# Side-chain replacements in an antibody Fv against HPr

The target was an HPr family phosphocarrier protein from Eubacteriales.

Target sequence (residues cited without a prefix): MKEFSYVVTQAEGLHVRPAGILAKQAAKYQSDIWLLFNEKKVSARRLFAIMGLGVKCGASVTVQIEGPDEEQACQDILELFQNQL

Starting Fv (heavy chain H: and light chain L:, each numbered sequentially): VH: EVQLQESGPSLVKPSQTLSLTCSVTGDSVTSSIWSWIRKFPGNKLEYMGYIQPLGGTYYHPSLKSRISITRDTSKNQHYLQLSSVTTEDTATYYCANTVKMYWGEGTLVTVSA VL: DIVLTQSPATLSVTPGDSVSLSCRASQSVSDELHWYQQKSHESPRLLIKYADELESGIPSRFSGSGSGTDFTLSINSVETEDFGMYFCQQQYSSVITFGGGTKLEIK

A model of the two together, with the target as the first chain:
């Protein structure tokens, strides 16, 4: 299981556009990818679940990744957050 | 347990604005995705739009010029306004939680002269 | 918009029969396909979420299967209380859509 936390820099948070980018990317992996925020845990593959978290700019979200390709998924998802989220 | 209750007029005249209220209990109107759905005569369902926790809205393109979804956090309510209605807007209107997939009881709105 | 096509439009059966209802998507929705039952004068009731997850409180005679574009709702040994409308719905895309419904009625 791989885990990291990230402070969201998007001015409007994880709204429909960045949530869609994340969901599309997360769907590429066999591993389970979870977002944790304010005691909620949701799948990063679920567009509406991501948006429903209400992660605003400056908030910290935790990502957990577990499965057969967790190393590659973790690397790619962290890079996605750093470059586009 | 989340409960959703629609309220508003059951009869609206053509060209008027349809205004409905969704009262939310057991959850916060700012903690999830809250939406409006309607069912036409003949059992066709249409997802009208939603409001996000941070206040952003999405509207179905066919309704975009006529629809508004807003909320009042102090009353824990969200609202549908649909302007310039015609008889083709006659439907049962539901509010719903999109993330948890809960629906209100629905309210029939008839648009008639 | 992702179009969901449900078939058949009407299914007439005798209580005790086992049936399958089809929902086909115009493009992949992964497992973001949900099934609702709606009886006259009631709100829709969620039966199956994410293609195959039985919602709490729903009888085990209901099951779902499929992924991508082809989905099935199965009812093993239909009960008289099961007659009504069945809808599929996707929320894979930001434009949420419903199927046209299948009416399950007594033969």
């Amino acid at each position: 299981m791989k885990e990291f936390s990230y402070v969201v820099t998007q001015a409007e948070g994880l709204h429909v556009r960045p949530a869609g980018i994340l969901a599309k990317q997360a769907a590429k992996y066999q591993s389970d990818i979870w977002l944790l925020f304010n005691e909620k845990k949701v799948s990063a593959r679920r567009l509406f679940a991501i948006m429903g978290l209400g992660v605003k700019c400056g908030a910290s979200v935790t990502v957990q990744i577990e499965g057969p390709d967790e190393e590659q998924a973790c690397q790619d998802i962290l890079e996605l957050f750093q470059n586009q989220l | 347990e989340v409960q959703l209750q629609e309220s508003g007029p059951s009869l609206v005249k053509p060209s008027q604005t349809l205004s409905l209220t969704c009262s939310v209990t057991g959850d916060s109107v700012t903690s999830s995705i809250w939406s409006w759905i309607r069912k036409f005569p003949g059992n066709k369902l249409e997802y009208m739009g939603y409001i996000q926790p941070l206040g952003g809205t999405y509207y179905h393109p066919s309704l975009k010029s006529r629809i508004s979804i807003t909320r009042d956090t102090s009353k824990n309510q969200h609202y549908l306004q649909l302007s310039s209605v015609t008889t083709e807007d006659t439907a049962t209107y539901y509010c719903a939680n999109t993330v948890k997939m809960y629906w209100g009881e629905g309210t029939l709105v008839t648009v008639s002269a | 918009d992702i179009v969901l096509t449900q078939s058949p439009a009407t299914l007439s059966v005798t209580p005790g029969d086992s049936v399958s209802l089809s929902c086909r998507a115009s493009q992949s929705v992964s497992d973001e396909l949900h099934w609702y039952q709606q009886k006259s004068h009631e709100s829709p009731r969620l039966l199956i979420k994410y293609a195959d997850e039985l919602e709490s409180g729903i009888p085990s005679r209901f099951s779902g299967s499929g992924s991508g574009t082809d989905f099935t709702l199965s009812i093993n040994s239909v009960e008289t209380e099961d007659f009504g409308m069945y809808f599929c719905q996707q929320q894979y895309s930001s434009v949420i859509t419903f199927g046209g419904g299948t009416k399950l009625e007594i033969k």

All structures and binding outcomes described here came from computational prediction, not measurement.

## Variant 1: L:S93L

For L:S93L, the model expected binding to fall. Ser93, in CDR-L3, only grazed the target's Leu47 and Phe48, and leucine came no closer, so the extra hydrophobic bulk bought no packing. The contacts did not explain the loss itself. The starting design remained the current lead.

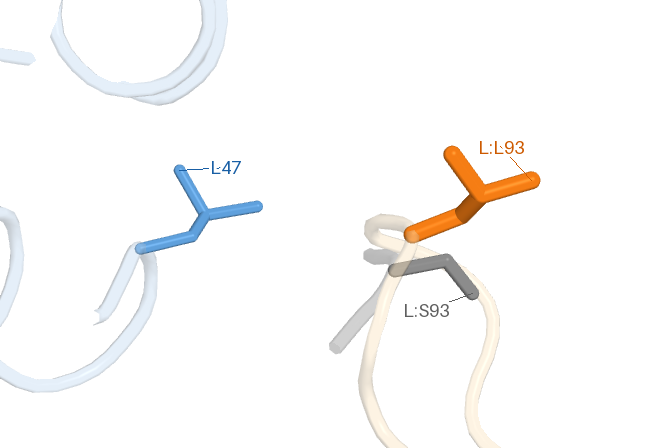
L:S93L beside Leu47, with the old side chain in gray, the new one in orange and the target in blue. Only one of the repeated predictions is pictured each time, with dashes for its possible hydrogen bonds; some don't hold up in repeat predictions, and the text doesn't count them.

## Variant 2: H:P53F, L:Y92F, L:S93D

With H:P53F, L:Y92F and L:S93D, the variant was predicted to bind less well than the current lead. In CDR-H2, H:Phe53 traded proline's contacts with Met51 and Gly52 for Val55 and Lys56, keeping Gly54. L:Phe92 reached Ala27, but L:Asp93 found no charged partner, and H:Ser31 lost its backbone hydrogen bond to Lys40. No single replacement could be blamed, and none was kept.

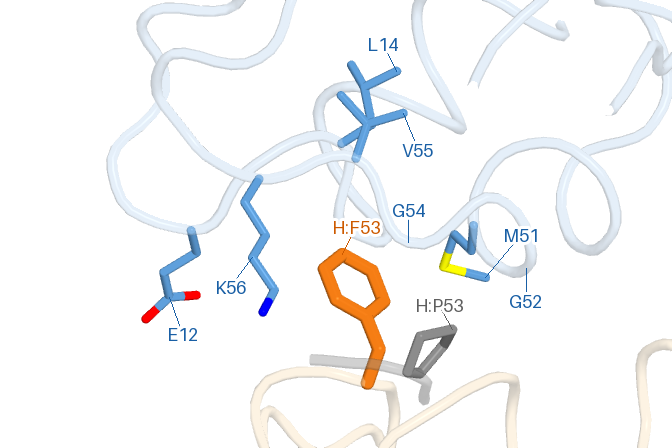
H:P53F with Met51, Gly52 and Gly54 to Lys56.

## Variant 3: H:Y50V, H:V99R, L:S93Y

Predicted binding by the H:Y50V, H:V99R and L:S93Y variant trailed far behind the current lead, and no reliable complex emerged. All three original residues lay near Phe48, with H:Tyr50 packed against it. Shrinking that tyrosine while adding bulk and charge nearby may have spoiled the fit around this hydrophobic ring.

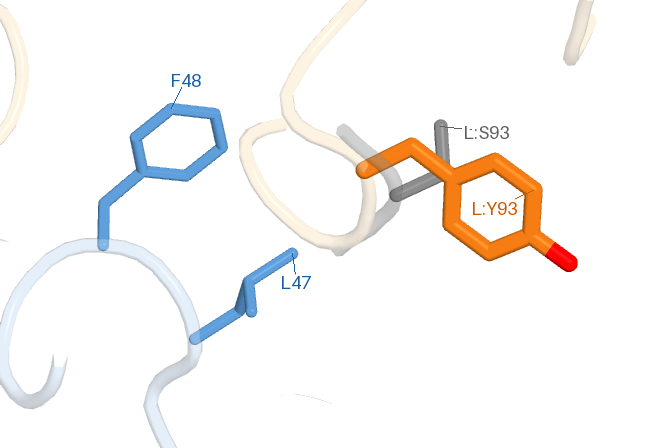
L:S93Y near Leu47 and Phe48, with the variant superimposed on the earlier pose.

## Variant 4: H:I33L, L:Y50H, L:Y92R

The forecast for H:I33L, L:Y50H and L:Y92R was essentially unchanged binding. In CDR-H1, H:Leu33 still covered Phe48 and Met51 but let go of Gly52. L:His50 lay against Arg46 as tyrosine had, and L:Arg92 added a hydrogen bond to the Arg45 backbone. The main contacts survived, which probably explained the tie. The current lead stayed.

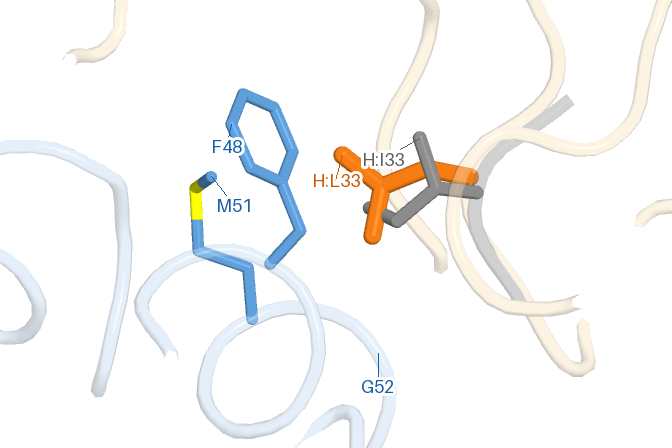
H:I33L with Phe48, Met51 and Gly52.

## Variant 5: H:S31D, L:D31L, L:Q91Y

For H:S31D, L:D31L and L:Q91Y, the model expected binding to drop steeply, and it could not place the Fv confidently. H:Ser31 had bonded to Lys40 through the backbone, L:Asp31 had formed a salt bridge with Arg46, and L:Gln91 had packed against Phe48. Leucine cannot pair with arginine's charge, and tyrosine may have crowded Phe48; either could have contributed.

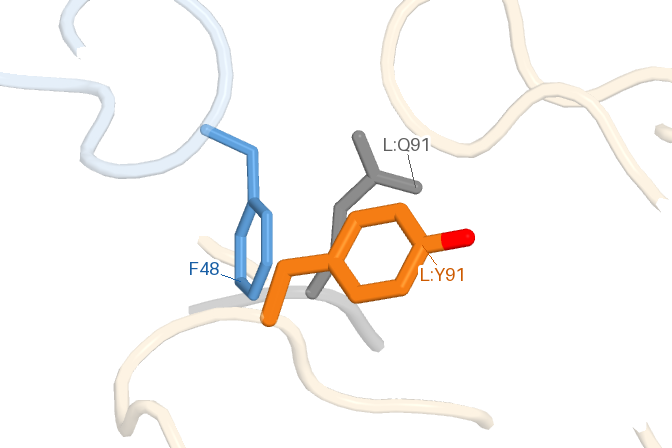
L:Q91Y beside Phe48.

## Variant 6: H:I33Y, H:Y50F, H:P53M

Introducing H:I33Y, H:Y50F and H:P53M left the current lead much the better predicted binder. H:Tyr33 hydrogen-bonded to the Met51 backbone but lost Phe48 and Gly52. H:Phe50 added Val16 and Met51, whereas H:Met53 held only Gly54, and neighboring H:Leu54 lost Gly54 and Lys56. The new contacts apparently did not make up for the lost packing.

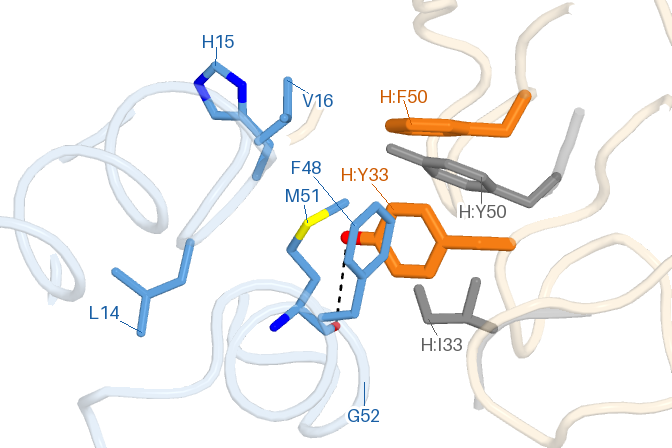
H:I33Y and H:Y50F with Val16, Phe48, Met51 and Gly52.

## Variant 7: L:E32D

Modelled binding by the L:E32D variant resembled that of the current lead. In CDR-L1, the shorter aspartate gave up glutamate's packing and salt bridge with Arg46. However, L:Glu53 in CDR-L2 formed its own bridge to that arginine, perhaps compensating. The replacement was not adopted here.

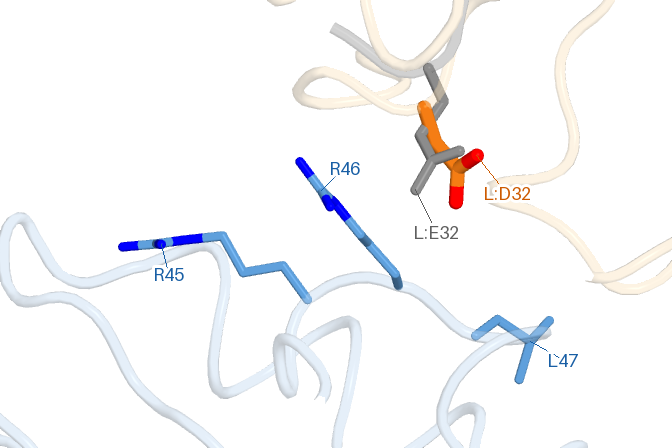
L:E32D near Arg45, Arg46 and Leu47.

## Variant 8: H:P53F, L:E32D, L:S93D

Together, H:P53F, L:E32D and L:S93D were predicted to strengthen binding. H:Phe53 rested on Gly54 and Val55, L:Asp32 made only glancing contact, and L:Asp93 now formed a salt bridge with Lys24. H:Gln52 also gained Met51 and a hydrogen bond to the Val16 backbone, while H:Leu54 reached Glu12.

Two of these replacements had appeared in variant 2 without the Lys24 bridge, so their value seemed to depend on their neighbors. All three were carried forward as the current lead.

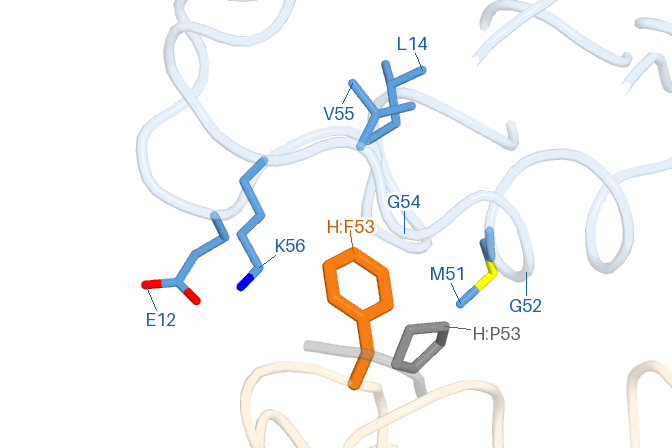
H:P53F with Glu12, Met51, Gly54 and Val55.

## Variant 9: L:S94A

For L:S94A, the model expected binding to hold. Serine and alanine both merely brushed Val16 and Leu47, suggesting that the hydroxyl mattered little. H:Gln52 lost its hydrogen bond to Val16 at no evident cost. Serine was retained.

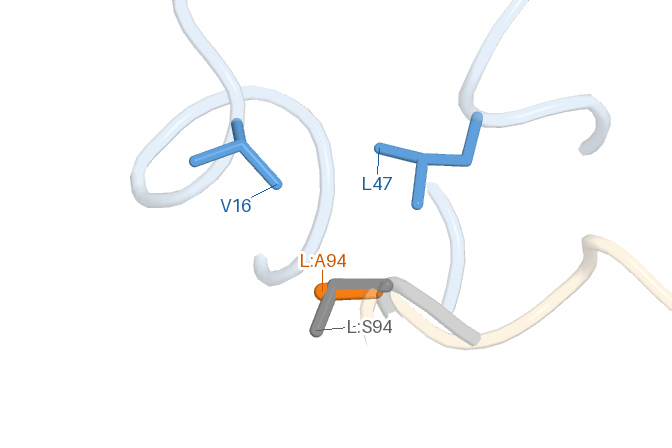
L:S94A near Val16 and Leu47.

## Variant 10: H:V99F

With H:V99F in place, the variant was expected to bind far more weakly than the current lead. In CDR-H3, valine had packed against Gly52, and phenylalanine touched both Gly52 and Ala49. That added contact did not account for the decline. Possibly the ring had too little room against the helix, a reading also compatible with the large arginine in variant 3.

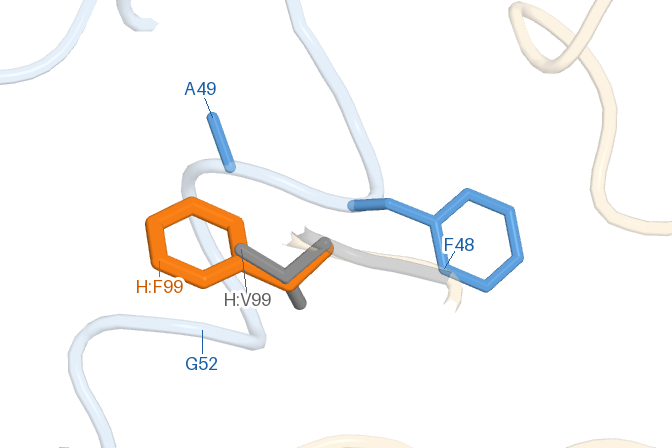
H:V99F with Phe48, Ala49 and Gly52.

## Variant 11: H:Y50N, H:F53G, L:Y50K

Computed binding by the H:Y50N, H:F53G and L:Y50K variant fell well short of the current lead. H:Asn50 scarcely reached Phe48, where tyrosine had covered both Phe48 and Met51. H:Gly53 lost the contacts with Gly54 and Val55, and L:Lys50 put a positive charge beside Arg46. Lost aromatic packing and charge repulsion were both plausible causes.

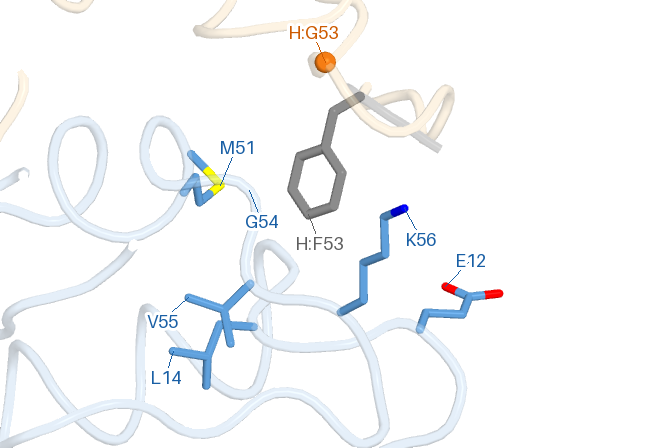
H:F53G with Met51, Gly54 and Val55.

## Variant 12: H:F53L, L:D31N, L:D32V

H:F53L, L:D31N and L:D32V were predicted to weaken binding sharply. The Fv took a different pose, with H:Leu53 against Val16 and Arg17 instead of Gly54 and Val55. Neither L:Asn31 nor L:Val32 held a steady contact. Removing both acids, and with them the L:Asp31 bridge to Arg46, may have released an anchor that oriented the Fv.

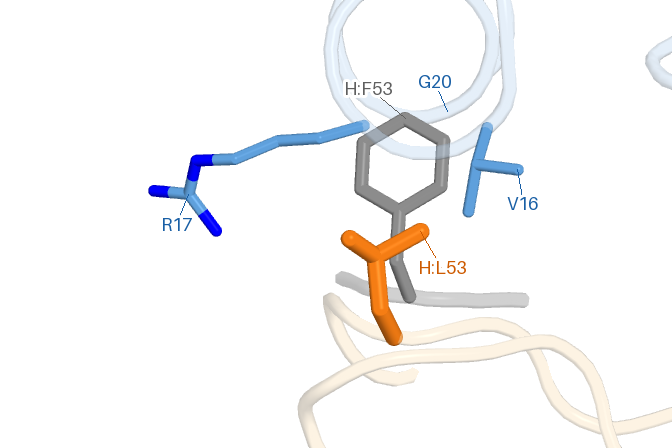
H:F53L near Val16, Arg17 and Gly20, with the previous binder superimposed on the new pose.

## Variant 13: L:Y92F

For L:Y92F, the model expected binding to rise. Tyrosine had packed only against Ala27, whereas phenylalanine lay across Ala23, Lys24 and Ala27. Without its hydroxyl, the ring probably settled better onto this helix, where alanines and the lysine's carbon chain offer a nonpolar surface.

This variant became the current lead. It differed from variant 2 only by L:E32D, so that replacement, neutral on its own, evidently helped in this setting.

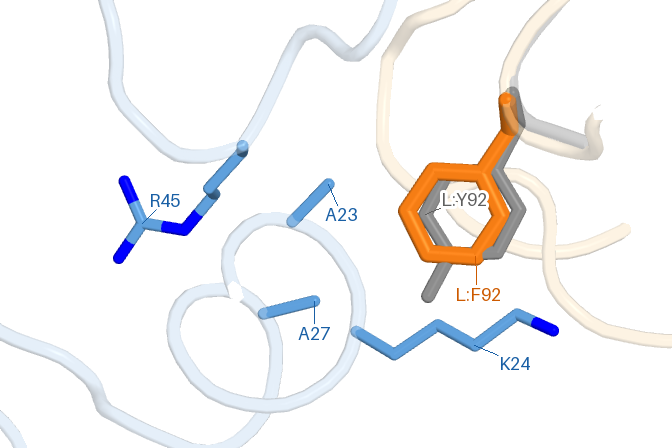
L:Y92F with Ala23, Lys24, Ala27 and Arg45.

## Variant 14: H:L54D, L:D31A, L:D32L

After H:L54D, L:D31A and L:D32L, the current lead remained by far the better predicted binder, and the variant had no dependable pose. H:Leu54 had packed against Glu12 and Lys56, and an aspartate there might have been repelled by Glu12. As in variants 5 and 12, the L:Asp31 bridge to Arg46 was removed, although never in isolation.

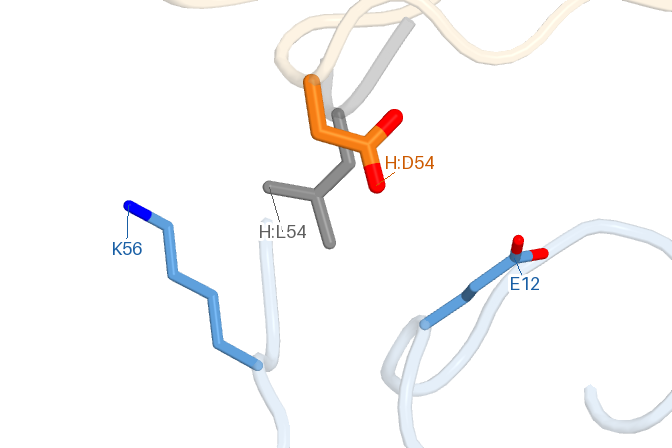
H:L54D near Glu12 and Lys56, with the variant superimposed on the earlier pose.

## Variant 15: H:S31A, H:I33V, H:Q52Y

Predicted binding by the H:S31A, H:I33V and H:Q52Y variant surpassed that of the current lead. H:Ala31, like the serine by this stage, had no steady contact, and H:Val33 preserved the packing on Phe48 and Met51. H:Tyr52 kept His15 and Met51 and exchanged glutamine's hydrogen bond to Val16 for packing, while H:Phe53 gained Leu14 and Met51.

The adjacent rings may have covered this largely nonpolar patch more fully, though no replacement was tested alone. All three entered the current lead.

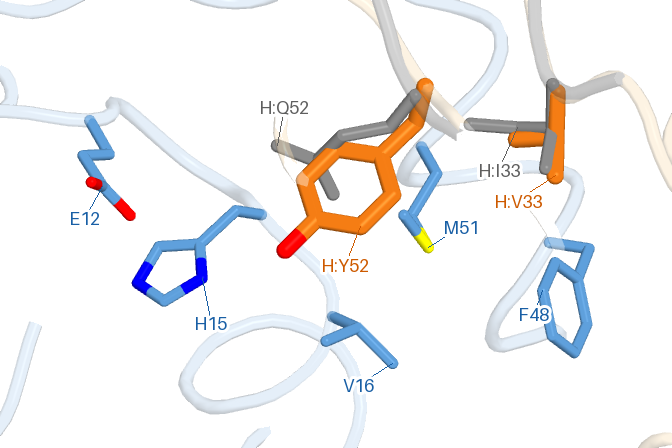
H:Q52Y and H:I33V with His15, Val16, Phe48 and Met51.

## Variant 16: H:F53W, L:S30G, L:F92M

The forecast for H:F53W, L:S30G and L:F92M was much weaker binding. H:Trp53 added Gly13 and Lys56 and exchanged packing on Met51 for a hydrogen bond to its backbone. L:Gly30 lost serine's faint contacts. L:Met92 only skimmed the helix that phenylalanine had covered, and the L:Asp93 bridge to Lys24 disappeared. The light-chain losses may have outweighed anything tryptophan offered.

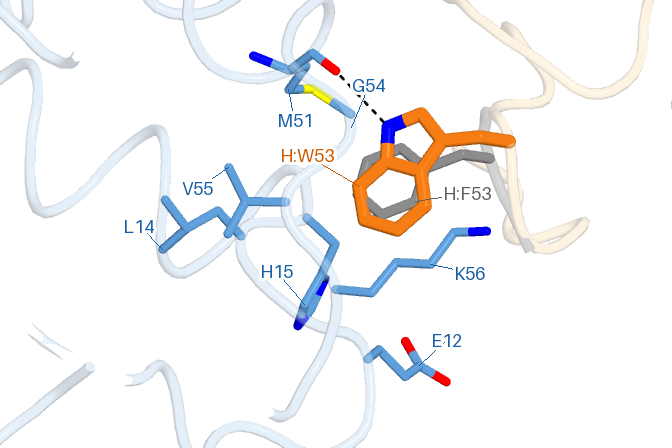
H:F53W with Leu14, His15, Met51, Gly54 and Lys56.

## The final design and what the target favors

Variant 15 was the best overall, with a confidently modelled interface and far better predicted binding than the start. It carried H:S31A, H:I33V, H:Q52Y, H:P53F, L:E32D, L:Y92F and L:S93D.

Final sequences: VH: EVQLQESGPSLVKPSQTLSLTCSVTGDSVTASVWSWIRKFPGNKLEYMGYIYFLGGTYYHPSLKSRISITRDTSKNQHYLQLSSVTTEDTATYYCANTVKMYWGEGTLVTVSA VL: DIVLTQSPATLSVTPGDSVSLSCRASQSVSDDLHWYQQKSHESPRLLIKYADELESGIPSRFSGSGSGTDFTLSINSVETEDFGMYFCQQQFDSVITFGGGTKLEIK

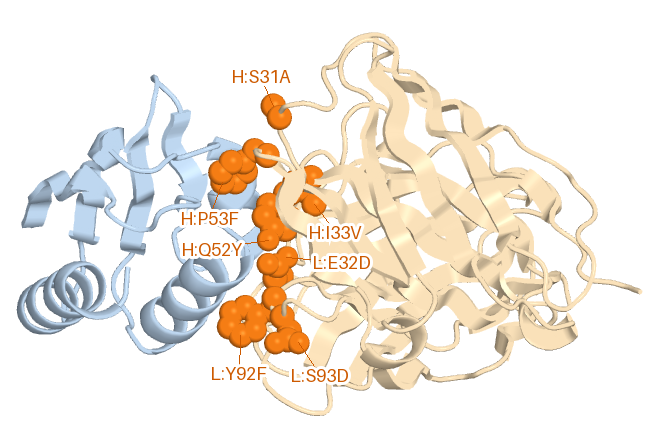
The final complex, with the target in pale blue, the binder in pale orange and side chains changed from the start as orange spheres.

The predictions favored enclosing Phe48 with a modest aliphatic residue at H:33 and an aromatic at H:50, supported by H:Thr98, L:Gln91 and L:Ile96. They favored rings at H:52 and H:53 over Leu14, His15, Val16 and Met51, leucine at H:54 against Glu12 and Lys56, and a compact valine at H:99 against Gly52.

On the light chain, they favored acids at L:31 and L:53 for Arg46, with a ring at L:50 alongside and the shorter acid at L:32. The helix bearing Lys24 was best met by phenylalanine at L:92 and aspartate at L:93.

The clearest things to avoid were phenylalanine at H:99 and leucine at L:93, each unfavorable alone. Combined replacements also argued against shrinking H:Tyr50, removing L:Asp31 or placing a positive charge at L:50 beside Arg46.